Scientist: Which surface does the binder cover on this PerC family transcriptional regulator from Erwiniaceae?

Colleague: An arginine-rich helix end, the loop after it, and hydrophobic residues on the next helix. All structures and binding effects here, however plausible, are computed rather than measured.

Scientist: The target sequence is MNNSLNPEFLAWREAHIRWRALMVKYRRLCRRPDVPVTTIVACMTATEQAKSACQRLKCPAVNKDTA

The starting antibody Fv, our first reference, is VH: EVQLQQSGPELVKPGASVKMSCKASGYTFTDYDIHWNKQSHGKSLEWIGYIDPDDGTTGYNHKFKGKATLTVDKSSSTAYMDVRTLTSEDSAVYYCGRDSDEGLDYWGQGTTLTVSS VL: DVLMTQTPLSLPVSLGDQASISCRSSQTLLNVNGITYLEWYLQKPGQSPKLLIYKVSNRASGVPDRFSGSGSGTDFTLKISRVEAEDLGVYYCFQALKGPATFGGGTKLEIK

Numbering runs sequentially along each chain. What happens with VH Asp52→Val in CDR-H2, plus VL Ala96→Tyr and Leu97→Lys in CDR-L3?

Colleague: Together they are predicted to be neutral, so the reference stays. Valine keeps contact with target Arg32 but gives up the salt bridges to it and Arg28, while VH Asp54 gains one to Arg28. Tyrosine, unlike alanine, hydrogen bonds to target Arg31; lysine, like leucine, only grazes the loop. Two hydrogen bonds disappear elsewhere, so gains and losses may cancel.

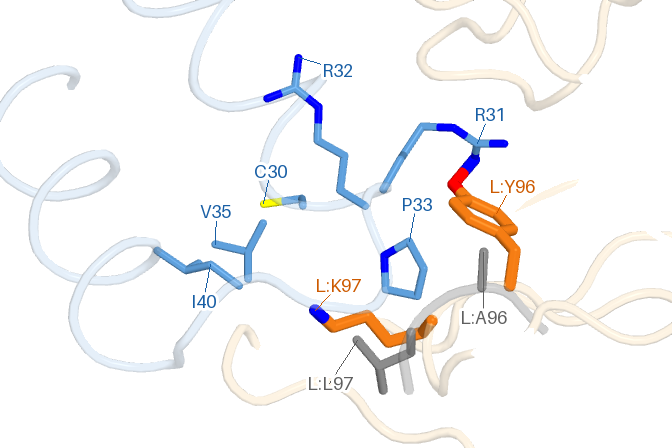
VL Leu97→Lys and Ala96→Tyr near target Arg31, Arg32 and Pro33, with old side chains gray, new ones orange and target residues blue. Here and below, any dashes link polar atoms that lie close in one sampled model; a bond that most other predictions lack is treated as absent in the text.

Scientist: What about VH Tyr50→Lys, in CDR-H2?

Colleague: It is predicted to impair binding severely. Tyrosine rests against target Arg32 and Pro33, whereas the variant has no reliable pose. Trading a broad ring for a positive charge beside arginine is a plausible cause.

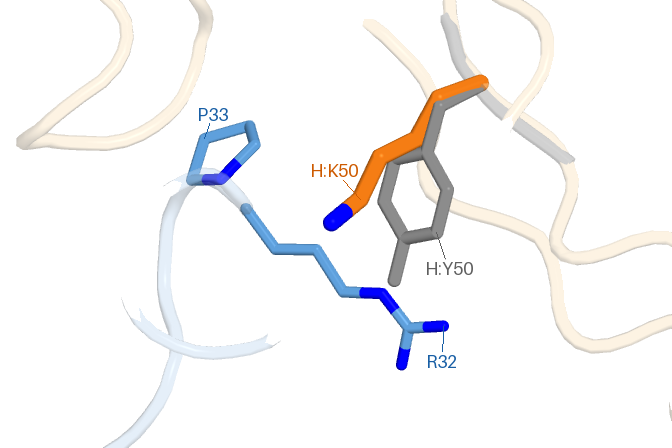
VH Tyr50→Lys laid onto the earlier pose, with target Arg32 and Pro33.

Scientist: And VL Gly99→Glu, in CDR-L3?

Colleague: That ranks worse. Glycine's backbone hydrogen bonds to target Asp34. The variant's placement is uncertain, but its added negative charge might repel that aspartate.

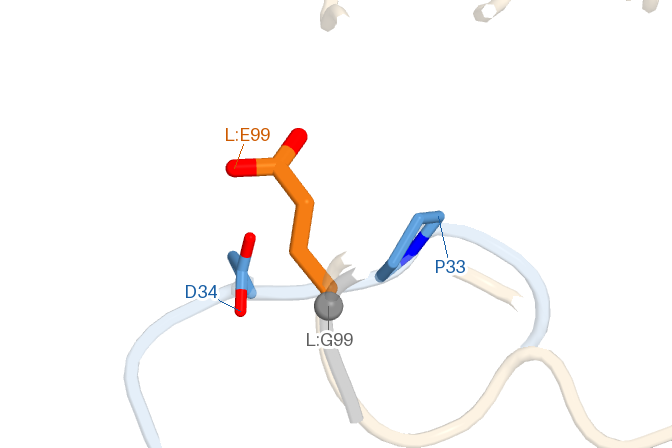
VL Gly99→Glu laid onto the earlier pose, with target Pro33 and Asp34.

Scientist: How does VL Ala96→Trp fare?

Colleague: It is predicted to be deleterious. Alanine lightly touches target Arg31, Arg32 and Pro33. With no dependable pose, I can only suspect that the double ring is too bulky, although tyrosine fits in the earlier combination.

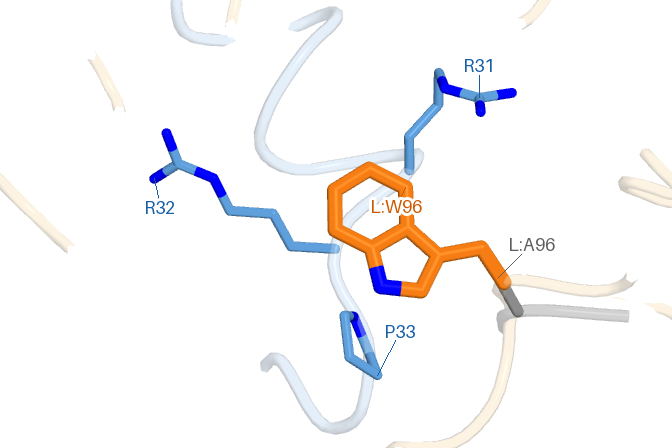
VL Ala96→Trp beside target Arg31, Arg32 and Pro33.

Scientist: Suppose we combine VH Asp33→Glu in CDR-H1, VH Tyr50→Asp, and VL Tyr37→Met in CDR-L1?

Colleague: The modelled interface deteriorates sharply. In the reference, the aspartate pairs with target Arg28 and Arg32, VH Tyr50 covers Arg32 and Pro33, and VL Tyr37 lies against Arg31. Losing two rings may be costly, but the pose is unresolved and no single swap can be blamed.

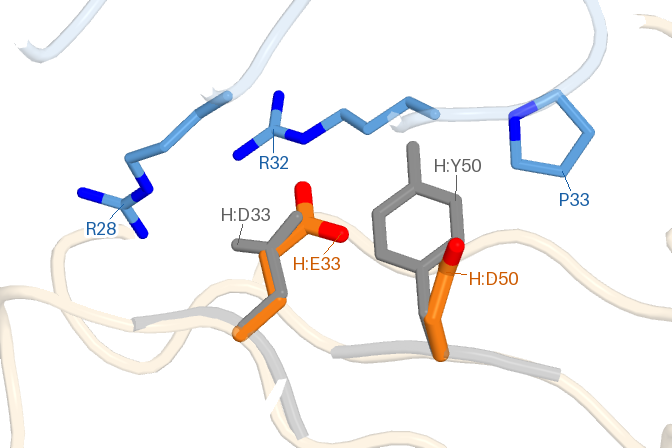
VH Asp33→Glu and Tyr50→Asp laid onto the earlier pose, with target Arg28, Arg32 and Pro33.

Scientist: What does VL Leu97→Phe do?

Colleague: It is predicted to be tolerated, without gain. Leucine skims the target loop, and phenylalanine only brushes Pro33, suggesting a peripheral position. VH Tyr50 trades its Pro33 contact for a hydrogen bond to target Asp34, while VL Gly99 loses its own.

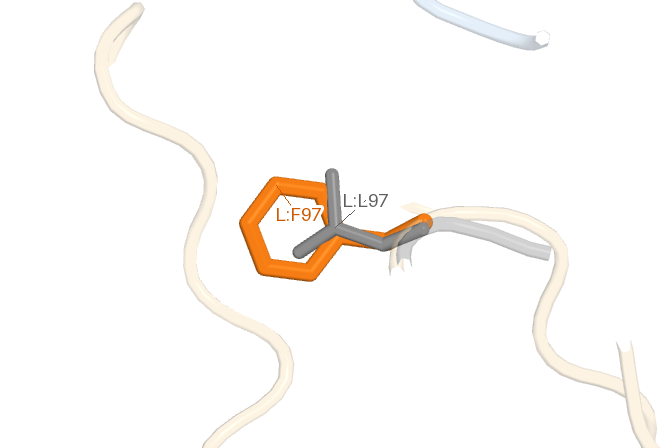
VL Leu97→Phe, with no target residue close enough to be drawn.

Scientist: And VL Gly99→Asn?

Colleague: It ranks about level, so we still keep the starting design. Asparagine preserves the backbone hydrogen bond to target Asp34 and adds contact with Pro33 and Asp34. A side chain seems acceptable here, so glutamate's problem may be its charge or length.

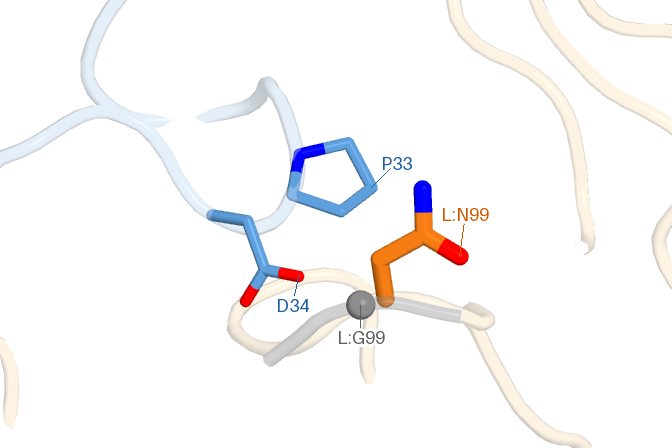
VL Gly99→Asn beside target Pro33 and Asp34.

Scientist: What about VL Asn31→His, in CDR-L1?

Colleague: This is predicted to improve binding, and becomes the reference. Asparagine hardly reaches target Cys30 and Ile40, while histidine sits against both. Its flat ring probably covers these nonpolar side chains better, outweighing a lost hydrogen bond from VL Asn33 to target Tyr26.

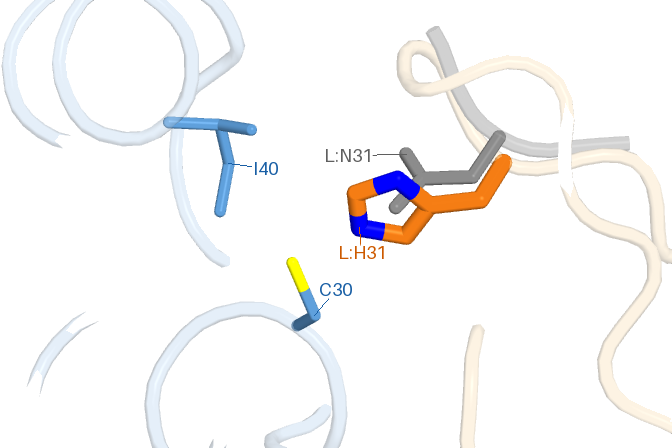
VL Asn31→His beside target Cys30 and Ile40.

Scientist: How about VH Ser100→Gln, in CDR-H3?

Colleague: It is predicted to be advantageous, and joins VL His31 in the reference. Serine offers a backbone hydrogen bond to target Arg31. Glutamine instead reaches along the target helix, contacting Val24 and Arg28 and hydrogen bonding to Arg27. Its length and polar tip seem to suit that mixed surface. Other contacts shift, with new salt bridges from VH Asp52 to target Lys25 and VH Asp101 to Arg27.

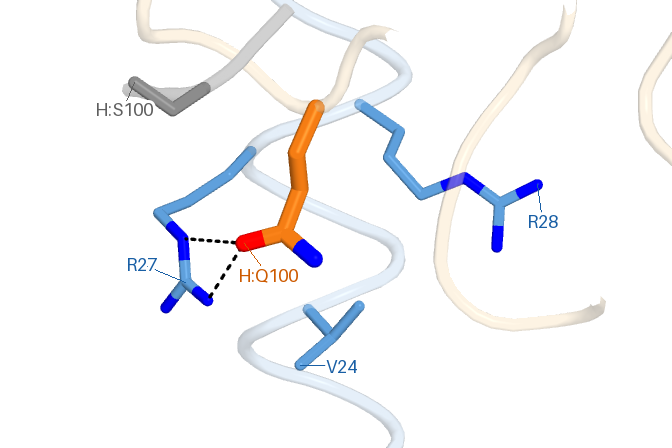
VH Ser100→Gln beside target Val24, Arg27 and Arg28.

Scientist: What if we combine VH Tyr32→Phe and Asp33→Glu in CDR-H1 with VL Glu39→Trp in CDR-L1?

Colleague: That design ranks far worse. The pose shifts, and the slight contact between VH position 32 and target Arg28 vanishes. VH Glu33 keeps the salt bridges to Arg28 and Arg32, but tryptophan loses the one to Arg31 and finds no stable replacement. Removing that charge partner may matter, though the swap is not isolated.

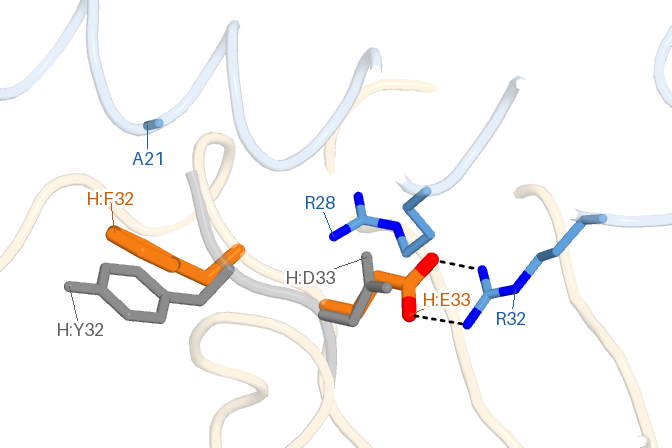
VH Asp33→Glu and Tyr32→Phe near target Ala21, Arg28 and Arg32, with the old binder laid onto the new pose.

Scientist: And VL Val32→Ile, in CDR-L1?

Colleague: It is predicted to be neutral and is not kept. In this reference, valine has no consistent target contact. The longer isoleucine reaches target Val37, a sensible hydrophobic match, but VH Asp31 loses contact with Val24, perhaps offsetting it.

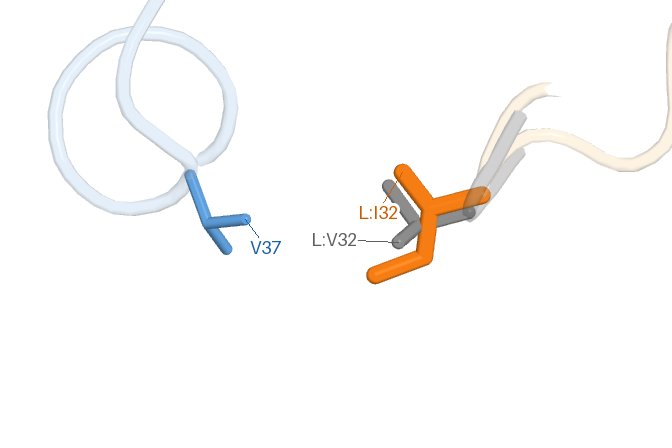
VL Val32→Ile beside target Val37.

Scientist: What comes of VL Ala96→Val?

Colleague: Predicted binding is essentially unchanged, so alanine stays. Valine turns glancing contacts with target Arg31 and Pro33 into closer packing. However, the VH Gln100 hydrogen bond to Arg27 and the VH Asp52 salt bridge to Lys25 disappear, which may cancel the benefit.

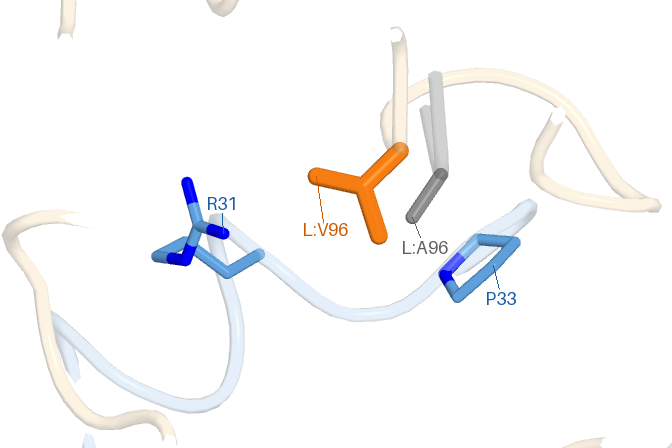
VL Ala96→Val beside target Arg31 and Pro33.

Scientist: What about VH Tyr32→His, Tyr50→Ile and Asp52→Glu together?

Colleague: They are predicted to be highly damaging. VH Tyr32 only grazes target Arg28, but Tyr50 covers Arg32 and Pro33, and Asp52 pairs with Lys25, Arg28 and Arg32. No trustworthy pose emerges. Every replacement of VH Tyr50 so far accompanies a large drop, suggesting its ring matters, though only the lysine swap stands alone.

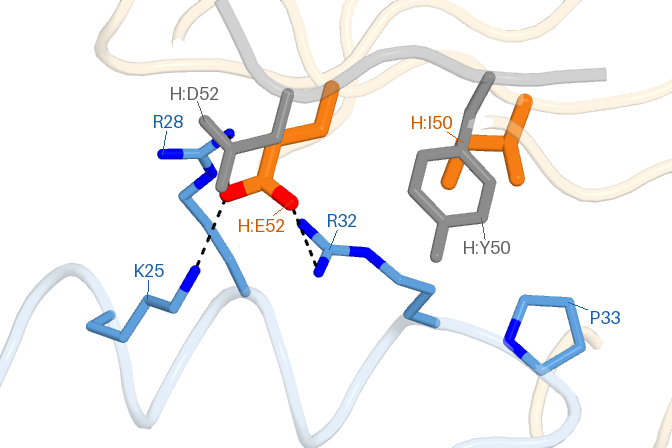
VH Asp52→Glu and Tyr50→Ile near target Lys25, Arg28, Arg32 and Pro33.

Scientist: And VL Ala101→Leu, in CDR-L3?

Colleague: The modelled interface deteriorates greatly. Alanine makes no lasting target contact, and leucine reaches Pro33. Meanwhile VH Asp99 loses packing against target Arg31, VH Asp31 against Val24, and VH Asp52 loses its Lys25 salt bridge. The bulk may disturb neighbouring loops, but these contacts don't fully explain so large a drop.

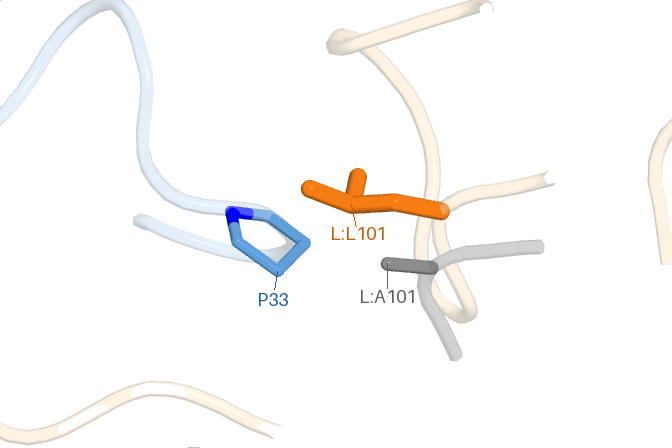
VL Ala101→Leu beside target Pro33.

Scientist: How do VH Pro53→Glu and Thr57→Tyr in CDR-H2 fare with VL Glu39→Trp?

Colleague: They are predicted to be strongly deleterious. Proline and threonine lie at the fringes of target Arg28 and Arg32, respectively, and VL Glu39 pairs with Arg31. The variant cannot be placed reliably. Losing that salt bridge is again a suspect, but removing proline could also reshape CDR-H2.

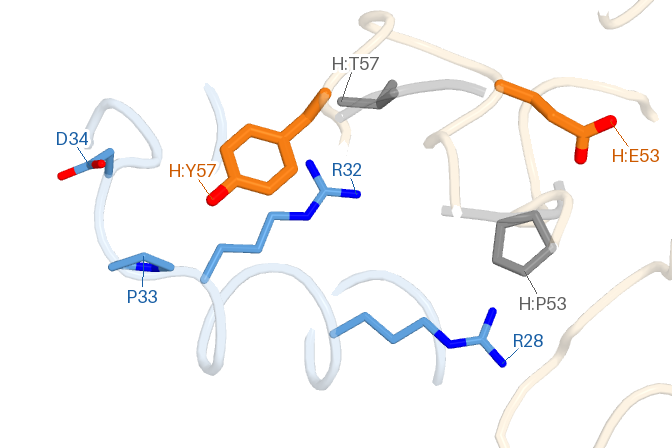
VH Thr57→Tyr and Pro53→Glu near target Arg28, Arg32, Pro33 and Asp34.

Scientist: What about VH Asp33→Asn with VL Val32→Ile and Leu97→Val?

Colleague: The combination ranks better and becomes the reference. Asparagine gives up the salt bridges to target Arg28 and Arg32, but lies against both and hydrogen bonds to Arg28's backbone, which its amide can do as a donor. VH Asp52 and Asp54 still supply negative charge nearby. Isoleucine gains contact with target Val37 and Ile40, while VL position 97 loses a backbone hydrogen bond to Asp34. The isoleucine swap alone is predicted to be neutral, and neither other swap is isolated, so the credit belongs to the set.

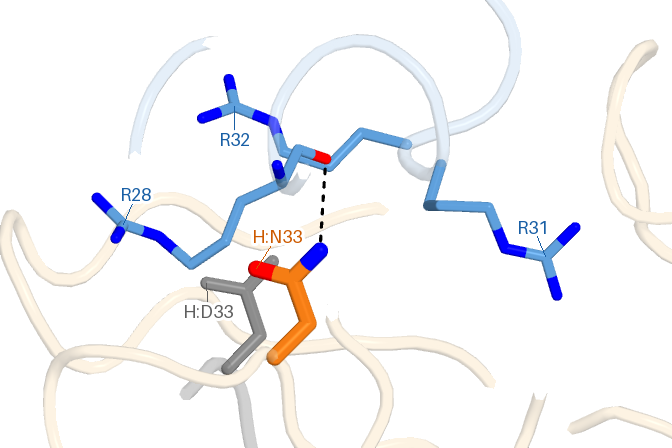
VH Asp33→Asn beside target Arg28, Arg31 and Arg32.

Scientist: Which design is best overall?

Colleague: That one, carrying VH Asn33 and Gln100 with VL His31, Ile32 and Val97. It ranks far better than the start, with moderate confidence in its predicted interface. Its sequence is VH: EVQLQQSGPELVKPGASVKMSCKASGYTFTDYNIHWNKQSHGKSLEWIGYIDPDDGTTGYNHKFKGKATLTVDKSSSTAYMDVRTLTSEDSAVYYCGRDQDEGLDYWGQGTTLTVSS VL: DVLMTQTPLSLPVSLGDQASISCRSSQTLLHINGITYLEWYLQKPGQSPKLLIYKVSNRASGVPDRFSGSGSGTDFTLKISRVEAEDLGVYYCFQAVKGPATFGGGTKLEIK

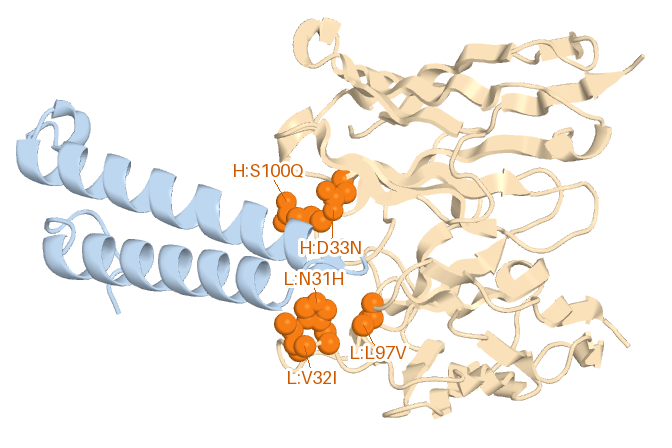
The whole final complex, with the target pale blue, the binder pale orange and side chains that differ from the start as orange spheres.

Scientist: So what does this target want from a binder?

Colleague: The predictions favor arginines met by both acids and rings. VH Asp99 and VL Glu39 pair with target Arg31, with VL Tyr37 alongside. VH Asp52 and Asp54 serve Arg28 and, for Asp52, Arg32, while VH Tyr50 and Trp47 cover the Arg32 and Pro33 stretch. Not every acid seems necessary, since neutral asparagine fits at VH position 33.

At the edges, they favor a long polar side chain at VH 100 for target Val24 and Arg27, and histidine at VL 31 for Cys30 and Ile40, with a hydrophobic neighbour toward Val37. They disfavor replacing VH Tyr50, putting glutamate at VL 99 beside target Asp34, and adding tryptophan at VL 96 or leucine at VL 101. Tryptophan at VL 39 also looks risky, though it appears only in combinations.